The starting design is a nanobody that reaches its CDR3 into a largely hydrophobic pocket of a bacterial DUF4440 domain-containing protein.

Target sequence: MKATHTKQAIREAMDHLIDRATNFDIEALDTIYHEDFHTTLIMPDSTVQTFNKIEFKAHFAKQAEEGKTQLNTWAEWHDYHILGDSAVCVLSRKHSGMNGEEMKLLCNIELRFEDGRWQVLREQIFLRPLTEA

Starting design: QVQLQESGGGLVQAGGSLRLSCAASGSISSAVLVGWYRQAPGKLRELVAAIDYNGSTRYADSVKGRFTISRDNAKNTVYLQMNSLKAEDTAVYYCNALFLAPGDVVAYWGQGTQVTVSS

Structure prediction before any mutation:
């Protein structure tokens, strides 16, 4: 098994993403996210919104300008799968919910090894129903 | 951090109208989606109306033609105009705003406002 194609390498790539995101390092996202990156939000009622890399960066940069608070760094890792230059990981993230309680998100992240590094190609973020918080 | 506060709820007779307001304590102009959900006793929370950053709107089938969502980014406020109210519209109405983040999304919710429609 090559050192670049291990679960540890995928974890390190994702830890790097979380670290750069929580510091609002917009320029770092250009090297972390694949040029064909898309993120998809799946709402509790099954409605879907998708944003490409340009749209995502613009929205995140605007949040930084508007003084949004630092993002939560917590992650709980459920699964990793590597097949050739493709990988999928499943994790939970959390943030402050209603009335101060913490809420978890379920995330499916697809990565591709290209240009000598793992790059994030797709994110699918599942928002849980509030009654199931 | 954004705090959302709903107002405008109350008791109204069937066929009547109410206008809900959701005031944000911080900017919502970067929110990718802002909306209203409702929850009746013993039921799951359901989407009522949403408006995205481009101004595109969407409505639950049960409220189409009767409810209108709008946003005023300069005032950090989202509105829900509710006309031709029915008893089945009785619920707690919650305001919500969603923000994109790498490998994450940040959601803010209000505490809710009660709407009661009497027959």
């Amino acid at each position: 098994m090559k050192a670049t194609h291990t679960k540890q390498a995928i974890r390190e790539a994702m830890d790097h993403l979380i670290d750069r995101a929580t510091n609002f390092d917009i320029e770092a996202l250009d090297t972390i996210y694949h040029e064909d990156f898309h993120t998809t939000l799946i709402m509790p009622d099954s409605t879907v919104q998708t944003f490409n890399k340009i749209e995502f960066k613009a929205h995140f940069a605007k949040q930084a300008e508007e003084g949004k608070t630092q993002l939560n760094t917590w992650a709980e890792w459920h699964d990793y799968h590597i097949l050739g230059d493709s990988a999928v990981c499943v994790l939970s993230r959390k943030h402050s919910g209603m009335n101060g309680e913490e809420m978890k998100l379920l995330c499916n992240i697809e990565l591709r090894f290209e240009d000598g590094r793992w790059q994030v190609l797709r994110e699918q973020i599942f928002l849980r129903p509030l009654t199931e918080a | 951090q954004v705090q959302l506060q709903e107002s405008g709820g109350g008791l109204v007779q069937a066929g009547g109208s109410l206008r809900l307001s959701c005031a944000a304590s911080g900017s919502i102009s970067s929110a990718v989606l802002v909306g209203w959900y409702r929850q009746a006793p013993g039921k799951l929370r359901e989407l009522v109306a949403a408006i995205d950053y481009n101004g595109s709107t969407r409505y639950a089938d049960s409220v189409k033609g009767r409810f209108t969502i709008s946003r005023d980014n300069a005032k950090n406020t989202v509105y829900l105009q509710m006309n031709s109210l029915k008893a089945e519209d009785t619920a707690v109405y919650y305001c919500n705003a969603l923000f994109l983040a790498p490998g994450d999304v940040v959601a803010y919710w209000g505490q809710g406002t009660q709407v009661t429609v009497s027959s």

Residues are numbered sequentially along each chain, without an antibody numbering scheme. At the tip of CDR3, Pro102 sits among target Leu17, Ala21, Leu29, Tyr33, Phe56 and Phe60. The backbone of binder Gly103 hydrogen-bonds to target Arg93 and Glu123, and binder Asp104 forms a salt bridge with that arginine. Binder Leu100 and Val105 cover neighbouring hydrophobic surface. CDR1 and CDR2 lie along the rim around target Phe51, His59 and Glu66, while the framework rests against target Met98 and Leu130.

Every structure and every change in binding described here comes from computation, not from measurement. Each design is compared with the parent sequence, the best one up to that point.

## Design 1: CDR1 and the flanks of CDR3

Ser30Thr/Leu100Ser/Asp104Glu gives a predicted loss. The variant cannot be placed reliably on the target, so its contacts are unknown. In the parent, Leu100 lies against target Leu41, Phe51, Phe56 and His59, a surface that a small polar serine would cover poorly. That is a plausible cause, although the three edits cannot be separated.

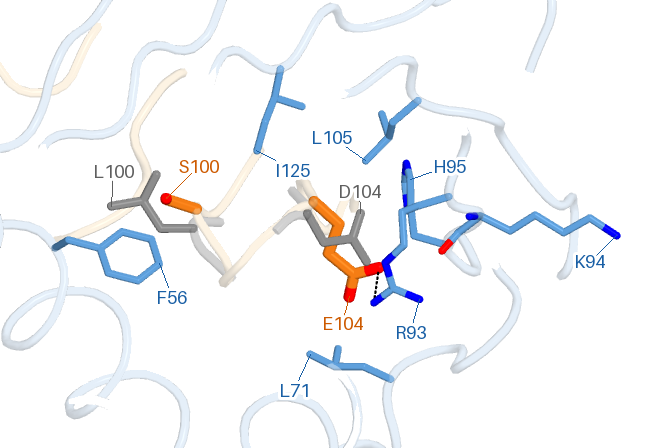
Leu100Ser and Asp104Glu near target Phe56 and Arg93, with old side chains in gray, new ones in orange and target residues in blue. These views use one predicted model apiece and draw its polar contacts as dashes; only those that persist from model to model count as bonds in the text.

## Design 2: the CDR3 turn

With Gly103Ala, predicted affinity rises. The backbone hydrogen bonds to target Arg93 and Glu123 persist, and binder Ala101 now touches target Phe60, though Leu100 loses target His59 and Tyr94 loses target Met98. Alanine is less flexible than glycine and may help hold the turn in its bound shape, while adding only a methyl group. This design becomes the parent sequence.

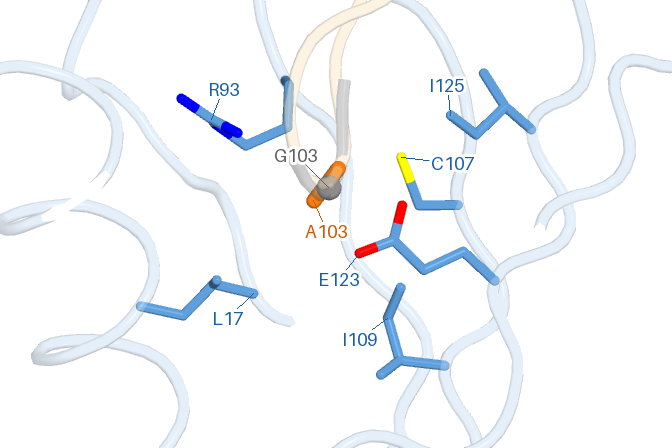
Gly103Ala with target Leu17, Arg93, Cys107, Ile109, Glu123 and Ile125.

## Design 3: the CDR3 tip

Pro102Trp is predicted to be damaging. The indole reaches target Ile18, Thr22 and Arg93 and hydrogen-bonds to target Tyr33 and Glu123. However, binder Ala103 loses its backbone bonds to target Arg93 and Glu123, and Leu100 loses its bond to target Gln63. The larger ring seems to make its contacts at the expense of the loop's seating. Proline stays.

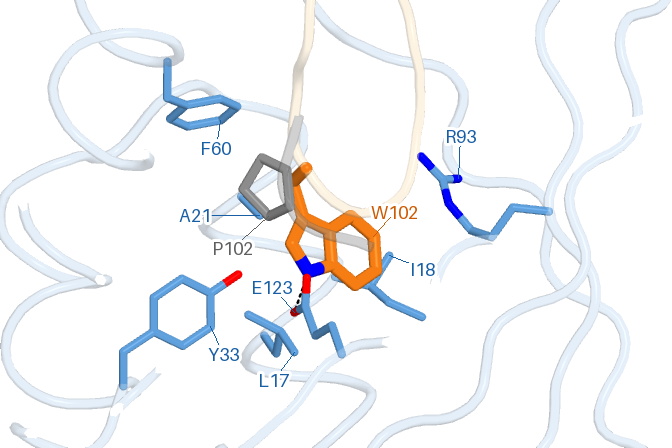
Pro102Trp among target Leu17, Ile18, Ala21, Tyr33, Phe60, Arg93 and Glu123.

## Design 4: early CDR1

Ser27Pro leaves predicted affinity about level. A backbone hydrogen bond to target Glu66 gives way to contact with target Lys62. Proline has no amide hydrogen to donate, but this bond at the rim appears to be replaceable. The parent keeps serine.

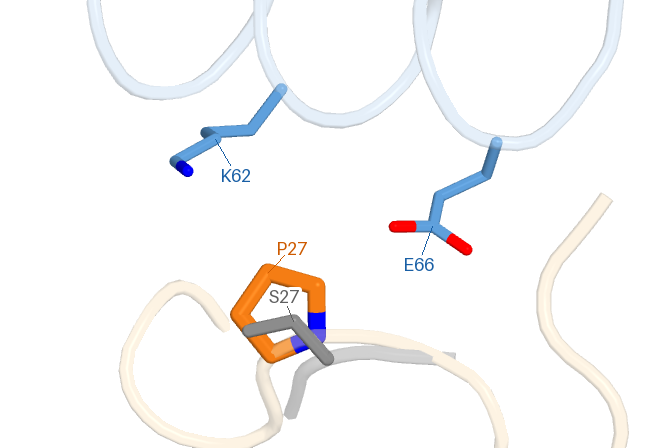
Ser27Pro beside target Lys62 and Glu66.

## Design 5: late CDR2

Arg58Tyr is predicted to be tolerated, with no clear benefit. Arginine forms a salt bridge with target Asp45 and a hydrogen bond to target Thr47; tyrosine only lies against the threonine. Water competes for peripheral ion pairs, which may explain the low cost, and small contact gains elsewhere may compensate. The edit is not carried forward.

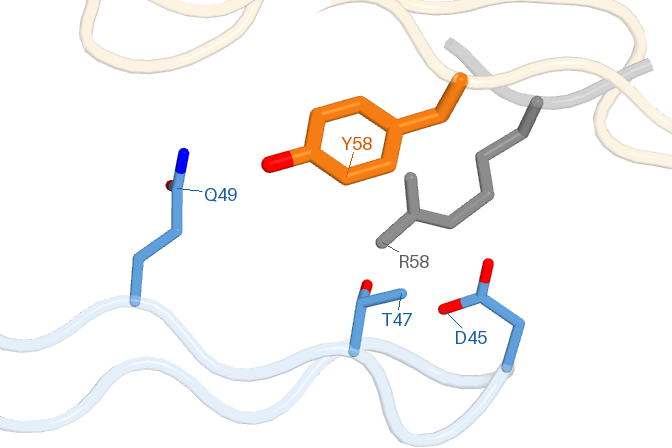
Arg58Tyr near target Asp45, Thr47 and Gln49.

## Design 6: CDR1 and the base of CDR3

Ser30Thr/Leu98Met/Tyr108Phe brings a predicted gain. Threonine keeps serine's contact with target His59. Methionine settles against target Leu127, which leucine only grazes, and phenylalanine meets target Thr69, where tyrosine has no lasting partner. Better nonpolar packing at the base of the loop is a reasonable explanation, but no single edit can be credited. All three enter the parent sequence.

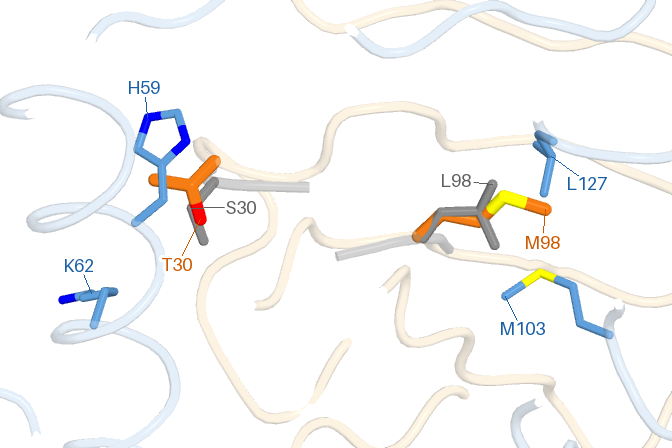
Ser30Thr and Leu98Met with target His59, Lys62, Met103 and Leu127.

## Design 7: the middle of CDR2

Predicted affinity falls with Asn54Thr. Asparagine only brushes target Gln49, and threonine makes no stable contact. The larger changes are indirect: binder Val32 and Tyr53 lose their backbone bonds to target Gln49, and Gln1 loses its bond to target Glu66. New contacts, including a bond from Asp52 to target Gln49, apparently do not make up for these. Asparagine may support the shape of CDR2, and it is retained.

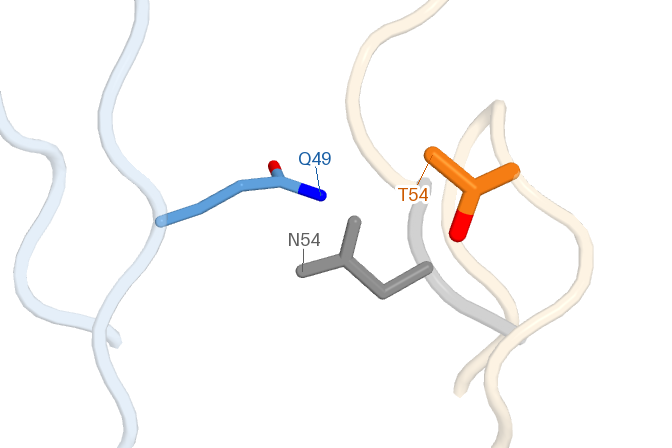
Asn54Thr beside target Gln49.

## Design 8: CDR1 and the approach to the tip

Ser27Leu/Val32Leu/Ala101Pro produces a large predicted loss. No dependable bound arrangement emerges, so contacts cannot explain the result. In the parent, Val32 fits against target Leu41 and Phe51, and Ala101 touches target Phe60. Leucine might crowd the first site, or a proline next to Pro102 might distort the loop. The parent stands.

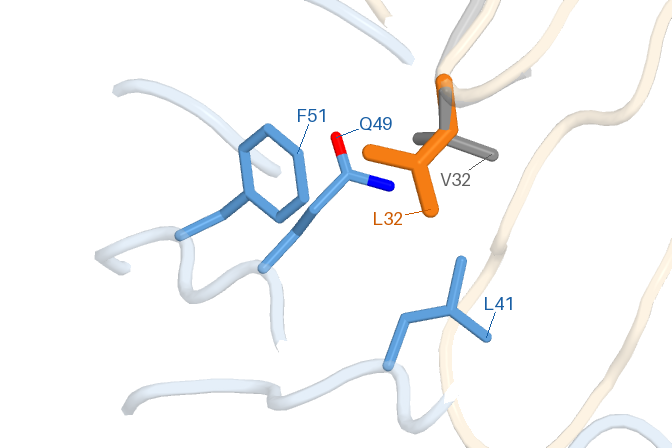
Val32Leu near target Leu41, Gln49 and Phe51, with the variant laid onto the earlier design's pose.

## Design 9: just beyond the CDR3 turn

For Asp104Asn, predicted affinity rises sharply. The salt bridge to target Arg93 disappears, but asparagine still lies against that arginine and adds a hydrogen bond to the backbone of target Lys94. In the framework, Tyr37 and Arg45 gain contact with target Thr131, while in CDR3 Ala101 loses target Phe60.

An amide can donate a hydrogen bond, which a carboxylate cannot, and it costs less to withdraw from water. Those advantages probably outweigh the ion pair at this site. Asn104 joins the parent sequence.

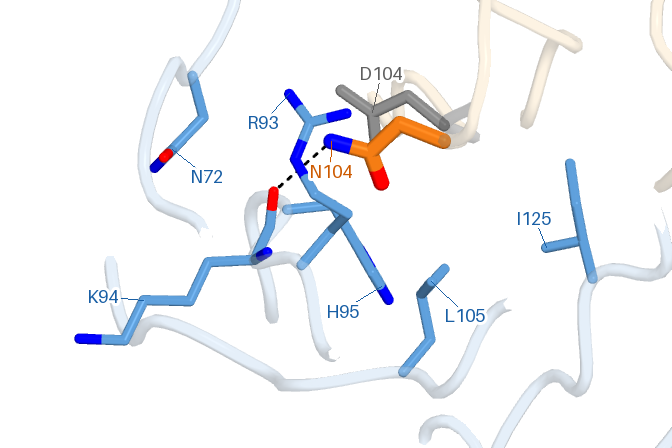
Asp104Asn with target Asn72, Arg93, Lys94, His95, Leu105 and Ile125.

## Design 10: CDR1 and the CDR3 turn

A predicted loss follows Ser29Phe/Thr30Met/Ala103Tyr. Phenylalanine, like serine, scarcely reaches target Lys62, and methionine adds that lysine to its contact with target His59. Tyrosine keeps the backbone bonds of position 103 and extends to target Met14, Leu17, Ile18, Leu91 and Ile109. Meanwhile, Pro102 loses target Leu29. The ring may crowd the pocket, though the CDR1 edits could also be responsible. None is kept.

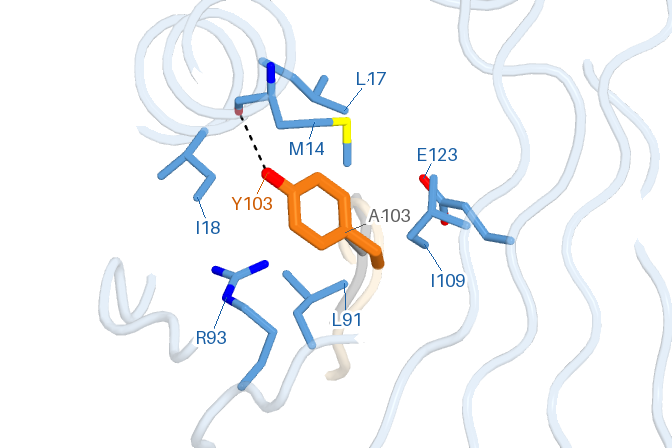
Ala103Tyr among target Met14, Leu17, Ile18, Leu91, Arg93, Ile109 and Glu123.

## Design 11: a position in each loop

Leu33Phe/Asn54Ile/Pro102Val is predicted to be severely damaging. The nanobody adopts a different orientation. Its residue 33 moves from target Met43 to target Gly97, Met98 and Met103, and its residue 54 moves to target Leu130. Valine leaves proline's hydrophobic site for target Cys107, Glu123 and Ile125. With the whole interface rearranged, the loss cannot be assigned to one edit, and the parent is unchanged.

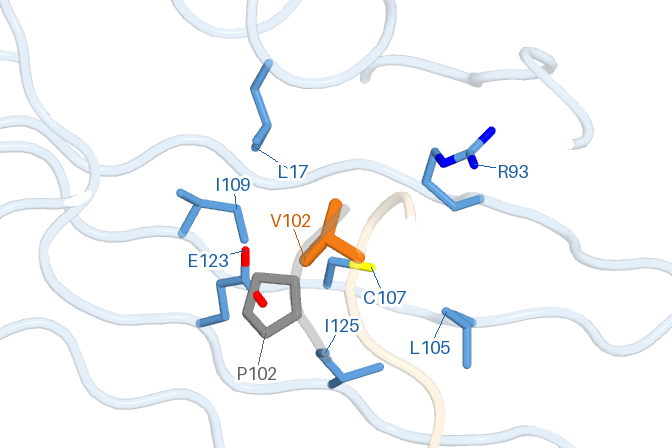
Pro102Val near target Arg93, Cys107, Glu123 and Ile125, with the old binder laid onto the new pose.

## Design 12: CDR1 and either side of the tip

With Val32Lys/Leu100Phe/Val105Leu, predicted affinity falls steeply. Both enlarged CDR3 residues touch more surface: phenylalanine adds target Thr39 and Leu41, and leucine adds target Leu127. Lysine hydrogen-bonds to target His59 but gives up valine's contact with target Leu41 and its backbone bond to target Gln49. Binder Arg45 also loses its salt bridge with target Glu101. A charge beside hydrophobic surface, extra bulk, or both may unsettle the fit. The edits are dropped.

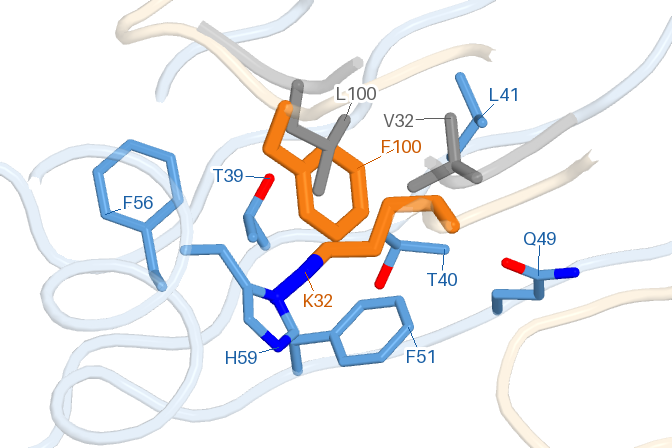
Leu100Phe and Val32Lys near target Thr39, Leu41, Gln49, Phe51, Phe56 and His59.

## Design 13: the rim and the tip

Gly26Ala/Tyr53Glu/Pro102Leu results in a large predicted loss. Leucine touches the same pocket residues as proline, and alanine forfeits only a faint contact with target Glu66. Glutamate keeps a hydrogen bond to target His59 but loses tyrosine's packing against target Phe51 and His59. Backbone bonds to target Gln49 and Glu66 also disappear. Removing the aromatic ring is a likely contributor, although leucine also lacks proline's rigidity. The parent is retained.

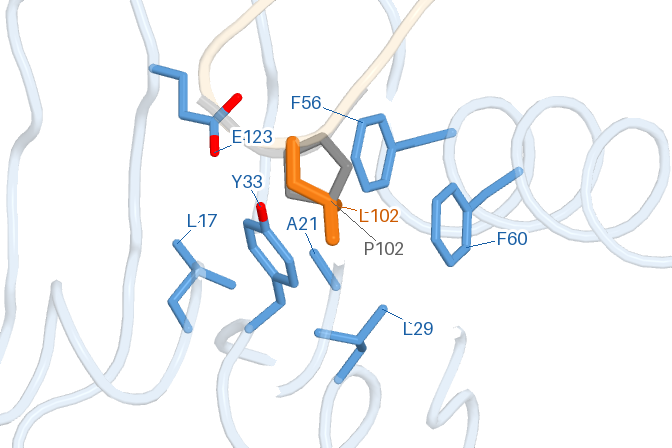
Pro102Leu among target Leu17, Ala21, Leu29, Tyr33, Phe56, Phe60 and Glu123.

## Design 14: CDR2 and CDR3

Arg58Lys/Phe99His/Pro102Trp is predicted to be strongly damaging. Lysine preserves the salt bridge with target Asp45, while histidine has only a slight hold on target Gln63. Tryptophan reaches target Ile18 but lacks proline's contacts with target Leu29 and Phe56, and binder Ala103 loses its bond to target Glu123. The resemblance to Design 3 suggests that the indole again disturbs the turn. Nothing is carried forward.

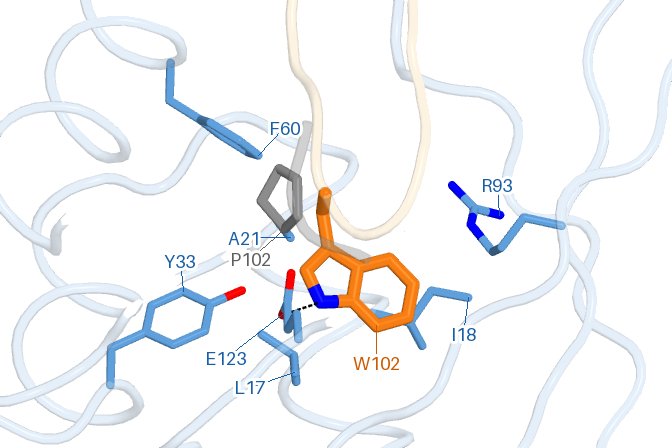
Pro102Trp with target Leu17, Ile18, Ala21, Tyr33, Phe60, Arg93 and Glu123.

## Design 15: late CDR1 and early CDR2

Predicted affinity declines with Val32Ile/Leu33Asp/Asp52Val. Each new residue keeps its predecessor's partners, so the contacts say little about the cause. One possibility is that aspartate pays to shed water against target Met43, a nonpolar neighbour better matched to leucine. The parent sequence remains in place.

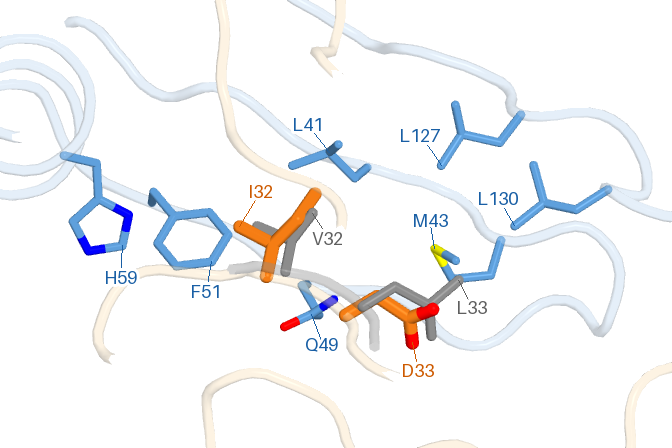
Val32Ile and Leu33Asp near target Leu41, Met43, Gln49 and Phe51.

## Design 16: larger side chains in each loop

Ser29Phe/Tyr53Trp/Val105Ile leads to a predicted loss. Phenylalanine now rests against target Lys62, and isoleucine adds target Leu127. Tryptophan still covers target Phe51 and His59 but lacks tyrosine's hydrogen bond to the histidine. That bond may matter, although Ser29Phe also occurs in the weaker Design 10. The edits are set aside.

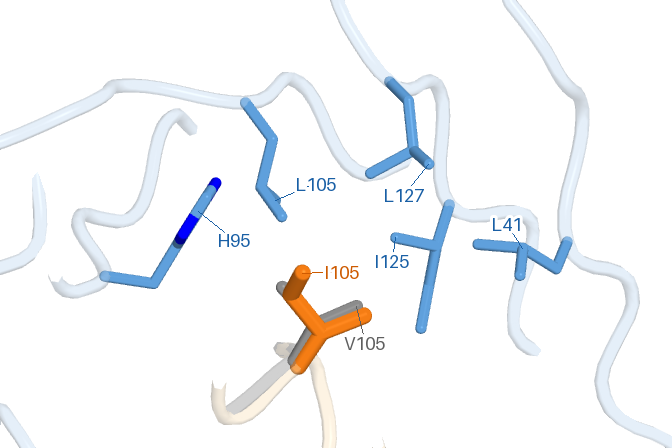
Val105Ile with target Leu41, His95, Leu105, Ile125 and Leu127.

## Design 17: early CDR3

Phe99His makes no clear difference to predicted affinity. Either ring lies against target Gln63, and the loss of Gln1's backbone bonds to target Glu66 and Gly67 has little apparent cost. This tolerance makes histidine an unlikely main cause of the loss in Design 14. The parent keeps phenylalanine.

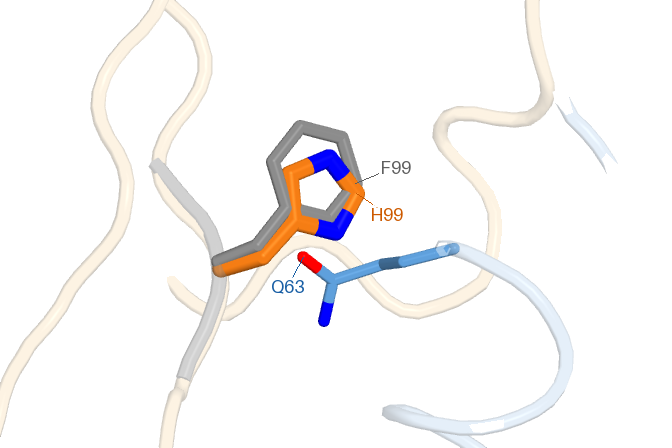
Phe99His beside target Gln63.

## The resulting nanobody

The best sequence overall is Design 9, which carries Ser30Thr/Leu98Met/Gly103Ala/Asp104Asn/Tyr108Phe. It shows a large predicted gain over the start, and its interface is modelled with confidence.

Final design: QVQLQESGGGLVQAGGSLRLSCAASGSISTAVLVGWYRQAPGKLRELVAAIDYNGSTRYADSVKGRFTISRDNAKNTVYLQMNSLKAEDTAVYYCNAMFLAPANVVAFWGQGTQVTVSS

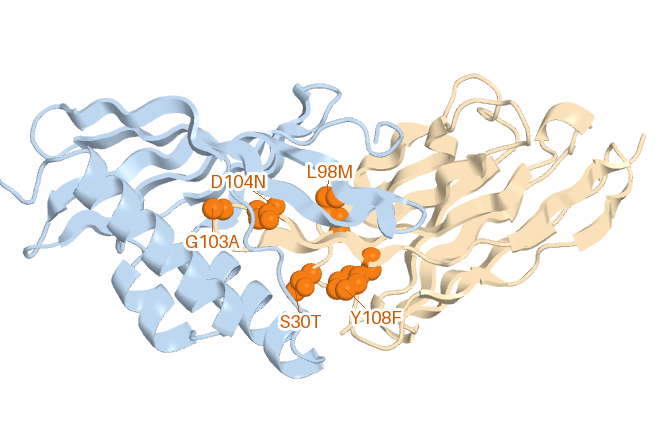
The whole final complex, with the target in pale blue, the binder in pale orange and side chains that differ from the start as orange spheres.

## What the target asks of a binder

The predictions favor a compact, well-seated CDR3 tip. Pro102 suits the pocket lined by target Leu17, Ala21, Leu29, Tyr33, Phe56 and Phe60. A small Ala103 keeps the backbone bonded to target Arg93 and Glu123, and a neutral Asn104 reaches the backbone of target Lys94. These last two preferences are the clearest, since each gain comes from a single edit.

Around the tip, the favored designs keep moderately sized hydrophobic residues at binder positions 32, 33, 100 and 105, with Tyr53 against target Phe51 and His59 and Asn54 beside it. This evidence comes mostly from combined edits, as does the support for Thr30, Met98 and Phe108. Binder positions 27, 58 and 99 each tolerate the substitution tried there alone.

The predictions argue against bulk at position 102 and, less directly, against a large ring at 103 or charged and polar replacements on the hydrophobic surfaces. On this target, a side chain that touches more residues is often no improvement, and preserving the backbone hydrogen bonds of the CDR3 turn and those to target Gln49 appears to matter more.